# Editing a minibinder against an RlpA-like barrel protein

The target was an RlpA-like double-psi beta-barrel domain-containing protein from Pleosporales fungi, possibly a single domain of it.

Target sequence: MLILLRGPKVFNTSADGNLSGDLTYYDPGLGACGQTHTENDAIVAVSHIRFDAAGGANPNNNPLCNKKIRIIRNGHAVDVTVVDRCTGCKQDDLDVSMAVFKSLADVDAGRVSTTWSWL

Starting binder, 63 residues: MEKIKVGNLIITLKEYKKGIILGYVREEGSHHAQIYPVKSEDKTLKEIFKESLEEYLEIIKNV

Here is the predicted structure of the unmutated complex.
């Protein structure tokens, strides 16, 4: 049985996203949206700038929680779910699980450029 | 597993592959950590911890 059947689904595309930023990765846990995730989930933390501008006092009720993003790099795309806020991000940077990052770049690159769109 | 505490930060090192160590930087009480890959050839553990800390501090300084 192939364990990898449950990882992020990567697909080919000729499109680019309409937003640009850096892509990094983190070790997830309990996120700002109130759910717990692991490094194998198809998830993203968006910048605190965007997250805080969208929401009110309770981060679990933030309108960005559970929204989908399509991340695109070098002809490959992956769709991810917003689950957290990123304090170290510029406005349009994305901080993803290790599994998502590995689908788009080498881990030892650390930080790469990407484009992305809201879905 | 190699670990140090610097103020409210806990830094853990985990080998990813030969020549690359992942520096996990977590604020005490946080449920998640930032990860920074560090080239480890010809470096001491002290140097690798320092690089991980410096990456974290540089990122939060520029936000």
């Amino acid at each position: 049985m192939l364990i990898l059947l449950r990882g992020p689904k990567v697909f080919n595309t000729s499109a680019d996203g309409n937003l640009s930023g850096d892509l990094t990765y983190y070790d997830p846990g309990l996120g700002a949206c109130g759910q717990t995730h692991t490094e194998n989930d198809a998830i993203v933390a968006v910048s605190h700038i965007r997250f805080d501008a969208a929401g009110g006092a309770n981060p679990n009720n933030n309108p960005l929680c559970n929204k989908k993003i399509r991340i695109i790099r070098n002809g490959h795309a992956v769709d991810v779910t917003v689950v957290d806020r990123c304090t170290g991000c510029k406005q349009d940077d994305l901080d993803v699980s290790m599994a998502v990052f590995k689908s788009l770049a080498d881990v030892d690159a650390g930080r790469v450029s990407t484009t992305w769109s809201w879905l | 597993m190699e670990k140090i505490k610097v103020g409210n930060l806990i830094i853990t090192l985990k080998e990813y592959k030969k020549g690359i160590i992942l520096g996990y930087v977590r604020e005490e009480g946080s449920h998640h950590a930032q990860i920074y890959p560090v080239k480890s050839e010809d470096k001491t553990l002290k140097e690798i911890f320092k690089e991980s800390l410096e990456e974290y501090l540089e990122i939060i300084k520029n936000v």

The target's site consisted largely of loops, including Tyr26 to Leu30, Thr87 to Cys89 and Gly110, with Tyr25 and Asp84 in strands and His48, Val107 and Asp108 in helices. The binder met it with a beta sheet, a loop and its C-terminal end.

All structures and binding effects described here were inferred by computation, not observed. Each design was made by editing the best binder so far, called the parent, and was compared with it.

## 1. Strand 2 and the C-terminus

The p.Tyr16Val and p.Val63Ile variant was predicted to bind far less well than the parent. Binder Tyr16 had rested on target Val107, and binder Val63 on target His48, Thr87 and Gly88. The variant could not be placed reliably, leaving its contacts unknown. The starting binder remained the parent.

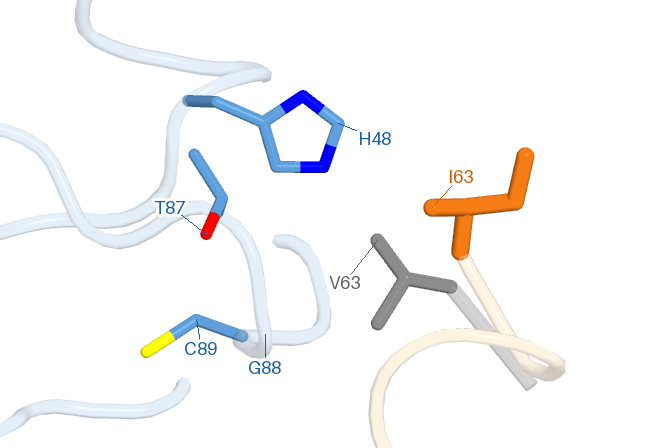
The p.Val63Ile edit, overlaid on the parent's pose near target His48, Thr87, Gly88 and Cys89, with the old side chain gray, the new one orange and target residues blue. Dashes in these pictures mark polar contacts in a single prediction; the discussion ignores those that don't recur across predictions.

## 2. The loop and strand 4

Together, p.His31Phe and p.Gln34His were predicted to benefit binding. Binder His31 had touched target Gly29 and Leu30, whereas Phe31 lay against Leu30 alone, plausibly a better nonpolar match. Binder His34 gave up the glutamine's hydrogen bond to target Asp95, while binder Tyr36 gained contact with target Gly110. Neither edit could be credited separately, and both passed into the new parent.

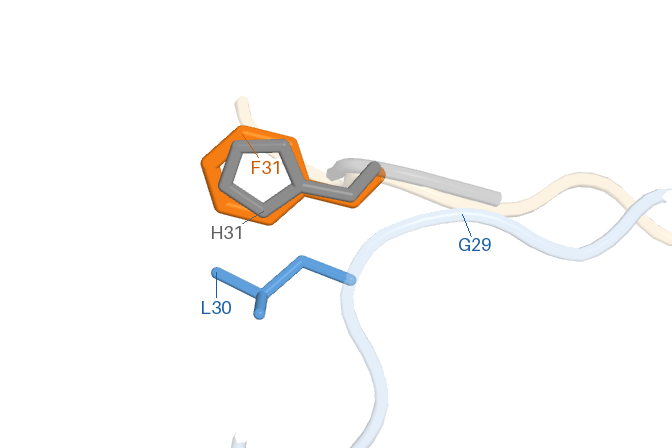
The p.His31Phe edit beside target Gly29 and Leu30.

## 3. Strand 3

Adding p.Ile20Leu was expected to weaken binding. Both isomers sat against target Asp108, but binder Tyr36 lost its contact with target Gly110. Moving the side chain's branch point may have shifted the sheet, though the contacts offered no firm explanation. The edit was set aside.

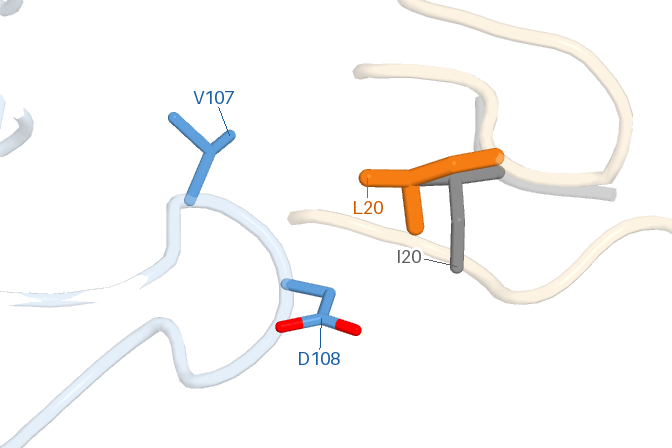
The p.Ile20Leu edit beside target Val107 and Asp108.

## 4. Strand 3 and the helix

According to the prediction, p.Tyr24Asn with p.Asn62Gln made the binder much worse at holding the target. Binder Tyr24 had covered target Asp27, which the shorter asparagine only grazed. Either amide at binder position 62 merely brushed target Lys90.

Binder His32 left target Pro28, gaining contact with Cys86 and a hydrogen bond to Asp95. Binder Tyr36 and Val63 lost target Gly110 and Thr87, respectively. Removing the ring may have unsettled the wider interface, and the parent was retained.

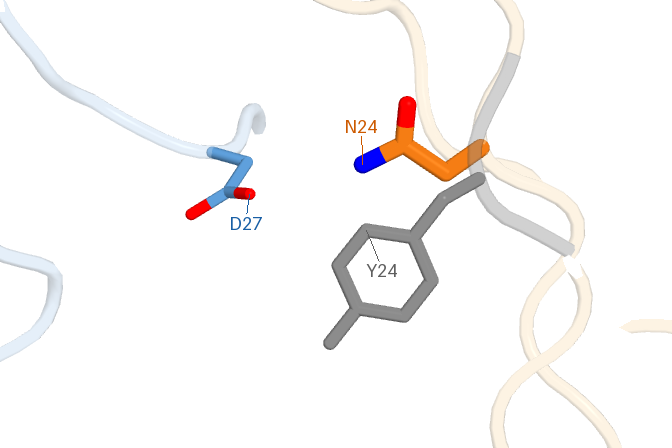
The p.Tyr24Asn edit beside target Asp27.

## 5. Strand 4

Set against the parent, the p.Tyr36Thr variant was a much weaker binder in the model. The tyrosine had reached target Gly110, while threonine made no lasting contact, and binder Val63 also lost target Thr87. The large ring may have supported the binder's own structure as well as touching the target. Tyr36 stayed.

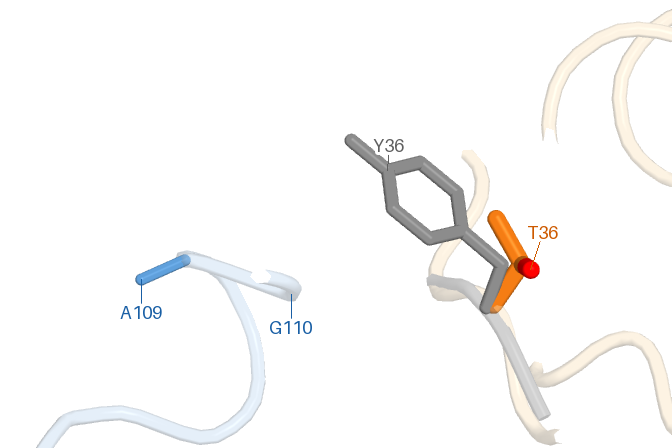
The p.Tyr36Thr edit near target Ala109 and Gly110.

## 6. Strand 3 and the helix

Combining p.Ile20Leu with p.Ser52Thr improved predicted binding. As in design 3, binder Leu20 kept the contact with target Asp108 and binder Tyr36 lost target Gly110, so that loss alone could hardly explain designs 3 and 5.

Only p.Ser52Thr separated this design from design 3, making it responsible for the difference. Yet neither serine nor threonine at this helix position steadily touched the target, so an effect within the binder was the likelier cause. Both edits were carried forward.

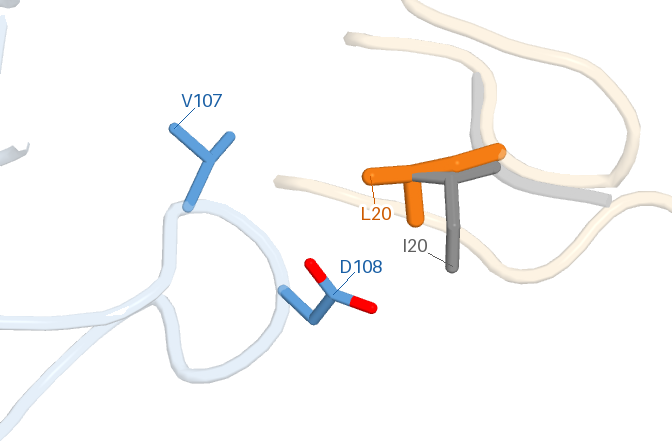
The p.Ile20Leu edit near target Val107 and Asp108.

## 7. Strand 3

Applied to this binder, p.Leu22Tyr was predicted to be highly detrimental. Binder Leu22 had only skimmed target Tyr25, Met98 and Val107, and the variant had no dependable pose. A larger, more polar side chain may not have fitted between the sheet and this largely nonpolar patch. Leu22 was kept.

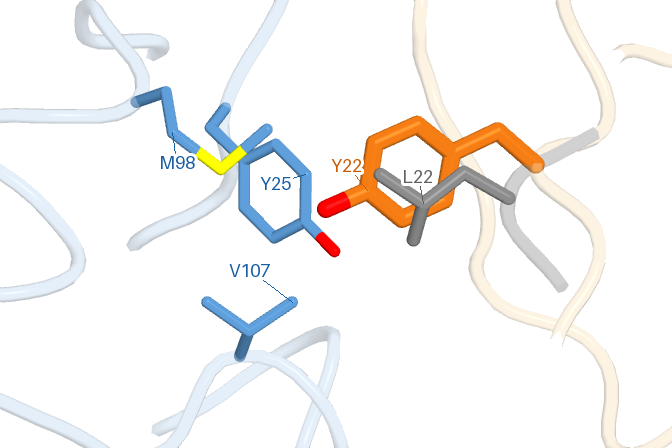
The p.Leu22Tyr edit near target Tyr25, Met98 and Val107.

## 8. Strands 2 and 4

Adding p.Lys17Arg and p.Pro37Ala was expected to loosen binding. Arginine preserved the salt bridge from binder position 17 to target Asp108. Binder Pro37 had nestled against target Asp108 and Gly110, but alanine made only glancing contact with target Tyr25, Val107 and Asp108. Losing the proline's compact ring was the more visible cost, although it was not tested alone. Neither edit was adopted.

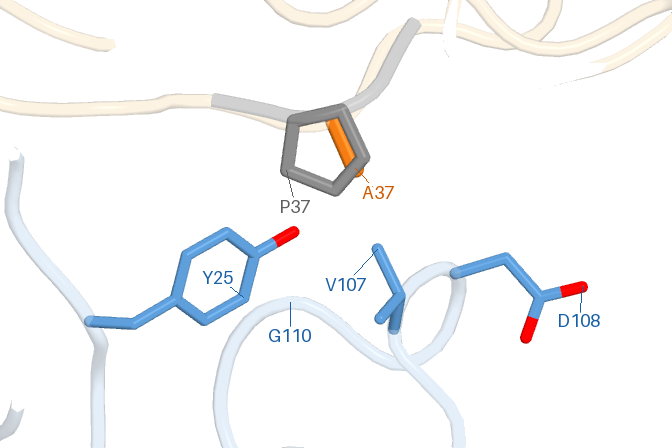
The p.Pro37Ala edit near target Tyr25, Val107, Asp108 and Gly110.

## 9. Strand 2 and the C-terminus

According to the prediction, p.Tyr16Met with p.Val63Tyr greatly reduced the binder's hold. Binder Met16 kept the tyrosine's contact with target Val107 and added Met98. In this parent, binder Val63 lay against target His48, Gly88 and Cys89. Tyrosine there lost His48 but formed a hydrogen bond to the backbone of target Lys90. The new contacts apparently did not compensate for what was replaced, and the parent stood.

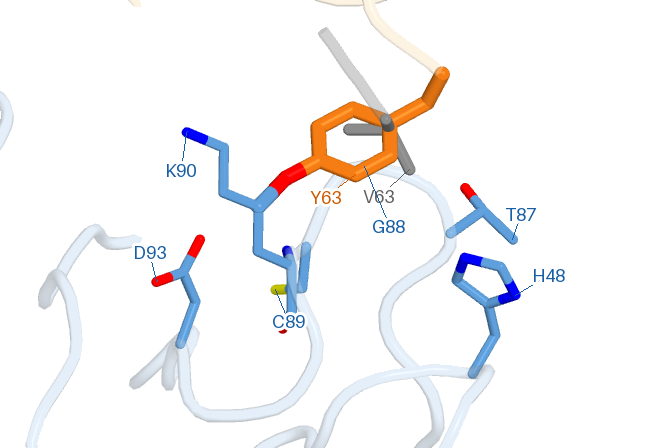
The p.Val63Tyr edit near target His48, Gly88, Cys89 and Lys90.

## 10. Strands 2 and 3

The p.Tyr16Phe and p.Leu20Arg variant was modelled as a far weaker binder than the parent. Binder Phe16 retained target Val107 and added Asp108. Binder Arg20 touched that aspartate, as leucine had, and also formed a salt bridge with it, while binder Phe31 gained target Gly29.

These gains did not explain the outcome. The missing tyrosine hydroxyl or the cost of stripping water from a charged group might have contributed. Both edits were dropped.

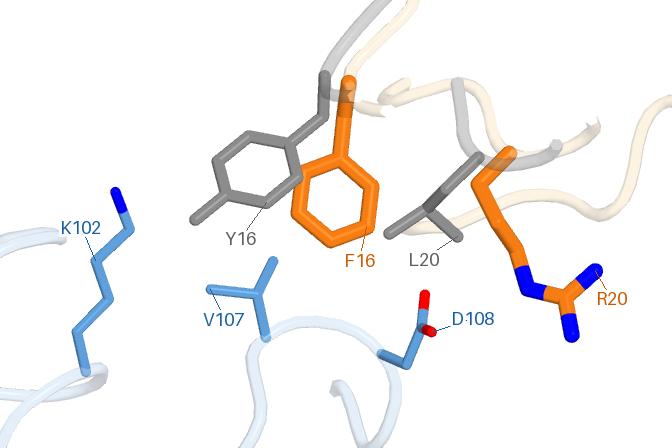
The p.Tyr16Phe and p.Leu20Arg edits near target Lys102, Val107 and Asp108.

## 11. Strand 3 and the C-terminus

The pair p.Tyr24Arg and p.Val63Thr sharply reduced predicted binding. Binder Arg24 still lay on target Asp27 and added a salt bridge. Binder Thr63, valine's polar counterpart, kept target Gly88 and Cys89 but lost His48. Binder Tyr16 gained target Met98, and binder His32 again traded target Pro28 for Cys86 and Asp95. Charge pairing seemed unable to offset the loss of aromatic and nonpolar surface, and the parent was unchanged.

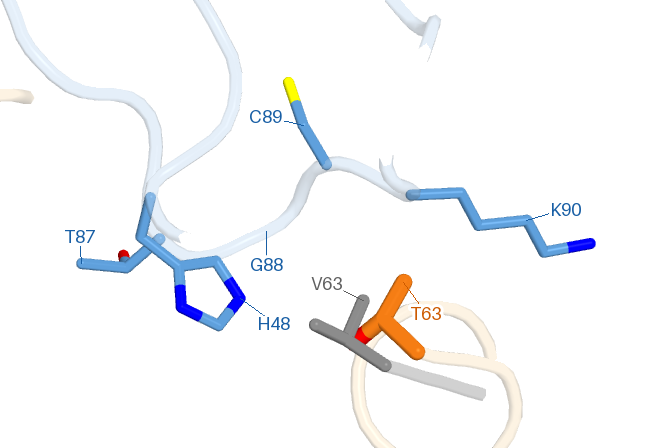
The p.Val63Thr edit near target His48, Gly88 and Cys89.

## 12. Strand 3

On its own, p.Leu20Gly was predicted to be very damaging to binding. With no side chain, binder position 20 lost its hold on target Asp108. Farther away, binder His32 lost target Pro28 and binder Val63 lost target His48. Glycine probably both left a gap and made the strand more flexible. Leu20 was retained.

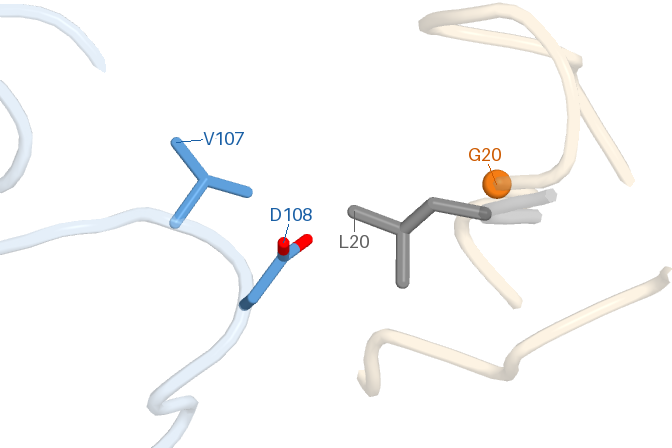
The p.Leu20Gly edit near target Val107 and Asp108.

## 13. Strands 3 and 4

Introducing p.Tyr24Asn with p.Ile35Leu was expected to weaken binding. Binder Asn24 had no persistent contact with target Asp27. Binder Leu35 covered target Tyr25, Tyr26 and Asp27 as isoleucine had, adding a main-chain hydrogen bond with Tyr25. Binder Leu22 also settled on target Tyr25, and binder Tyr16 gained target Met98 and a hydrogen bond to Lys102.

The binder's loop, however, let go: Phe31 lost target Leu30, His32 lost target Pro28, and Ala33 lost its main-chain hydrogen bond with target Asp27. Those losses may have outweighed the gains. Neither edit was kept.

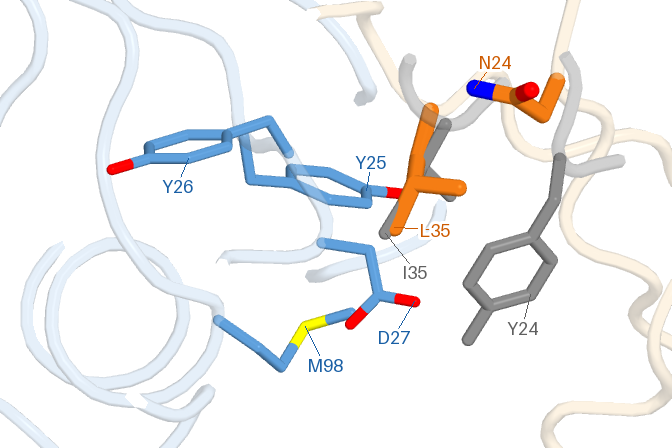
The p.Ile35Leu and p.Tyr24Asn edits near target Tyr25, Tyr26, Asp27 and Met98.

## 14. Strands 3 and 4

According to the prediction, p.Arg26Val with p.Ile35Met left the binder far less able to hold the target. Binder Val26 lost the arginine's salt bridge to target Asp27. Binder Met35 behaved like Leu35, keeping the isoleucine's contacts and bonding to the main chain of target Tyr25, which binder Leu22 also contacted. Binder His32 moved from target Pro28 to Cys86 and a hydrogen bond with the Arg85 backbone. Either the lost charge or this rearrangement could have been costly, and the parent remained.

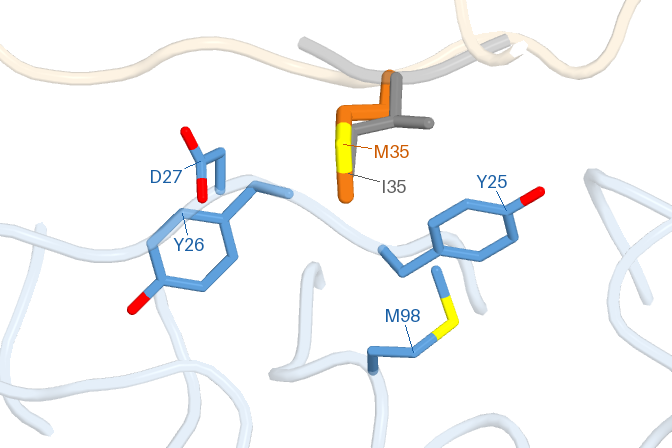
The p.Ile35Met edit near target Tyr25, Tyr26, Asp27 and Met98.

## 15. The helix

Compared with the parent, the p.Ile59Val variant was a stronger binder in the model. Both side chains rested on target Gly88, so the contacts did not reveal why. Valine, one carbon smaller, may have fitted more comfortably against the backbone of that loop. This design became the parent.

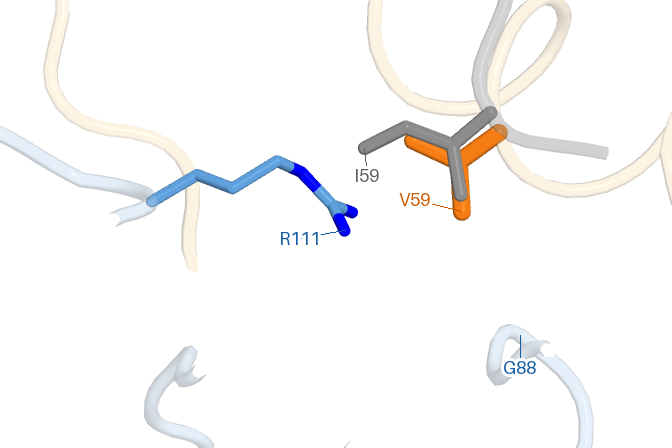
The p.Ile59Val edit near target Gly88 and Arg111.

## 16. Strand 3 and the loop

Making p.Arg26Gln and p.Phe31Met together greatly reduced predicted binding. Binder Arg26 had no stable target contact in this parent, and neither did glutamine. Binder Met31 touched target Leu30 just as phenylalanine had. The contacts left the result unexplained, though a flexible chain may have covered the leucine less well than a rigid ring. Both edits were discarded.

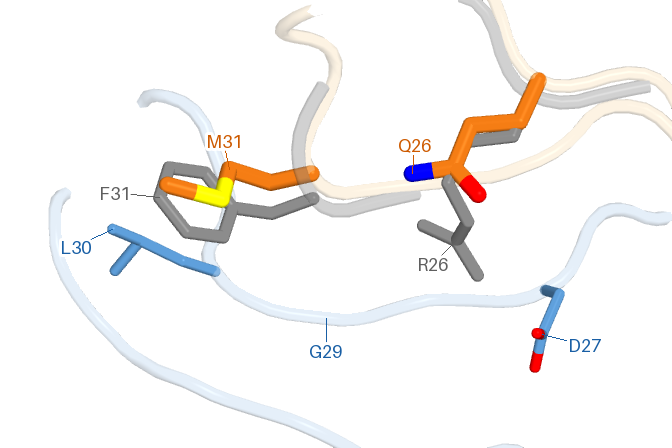
The p.Phe31Met and p.Arg26Gln edits near target Asp27, Gly29 and Leu30.

## 17. Strand 3 and the loop

The combination of p.Leu22Ala and p.Ala33Leu was predicted to be severely detrimental to binding. In the parent, binder Leu22 lightly touched target Tyr25, Met98 and Val107, and binder Ala33 shared a main-chain hydrogen bond with target Asp27. No credible pose emerged for the variant. A cavity at position 22 or crowding at position 33 could have been responsible, and the parent was kept.

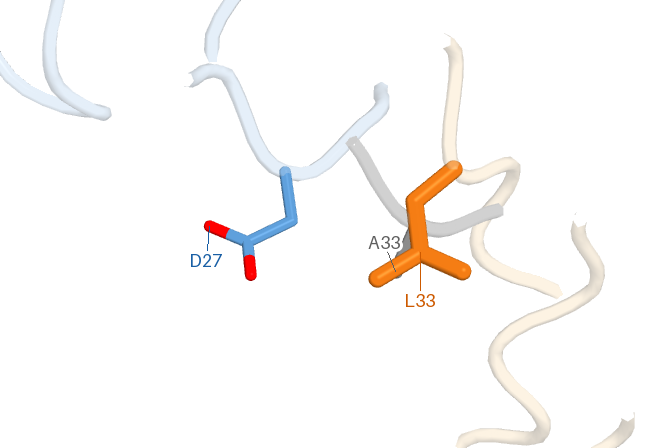
The p.Ala33Leu edit beside target Asp27.

## The resulting binder

Design 15 was the best overall, carrying p.Ile20Leu, p.His31Phe, p.Gln34His, p.Ser52Thr and p.Ile59Val. It was predicted to bind far better than the starting binder, with a confidently modelled interface.

Final sequence: MEKIKVGNLIITLKEYKKGLILGYVREEGSFHAHIYPVKSEDKTLKEIFKETLEEYLEVIKNV

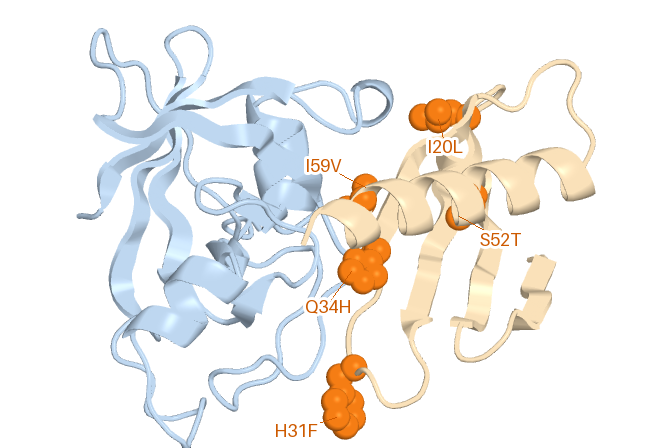
The final complex, with the target pale blue, the binder pale orange and side chains that differ from the start shown as orange spheres.

## What the predictions favored

At the target's Tyr25 to Leu30 stretch, the predictions favored rings and nonpolar side chains: binder Tyr24 on Asp27, Phe31 on Leu30, and Ile35 along Tyr25 to Asp27. Binder Ala33 supplied a main-chain hydrogen bond to target Asp27, while binder His32 lay on target Tyr26 and Pro28 and bonded to Asp84. Every design that lost the Pro28 contact fared worse.

Around target Val107, Asp108 and Gly110, the preferred binder residues were Tyr16, Pro37 and a branched aliphatic at position 20, where leucine helped only in a design that also had Thr52. Near target Gly88, small nonpolar valines suited binder positions 59 and 63. Many of these preferences came from paired edits and remained tentative.

The predictions argued against glycine at binder position 20, and against tyrosine at 22 or threonine at 36, although Leu22 and Tyr36 had little final contact with the target. Designs that placed arginine at 20 or 24 fared poorly despite new salt bridges, suggesting that this site rewarded close fit more than added charge.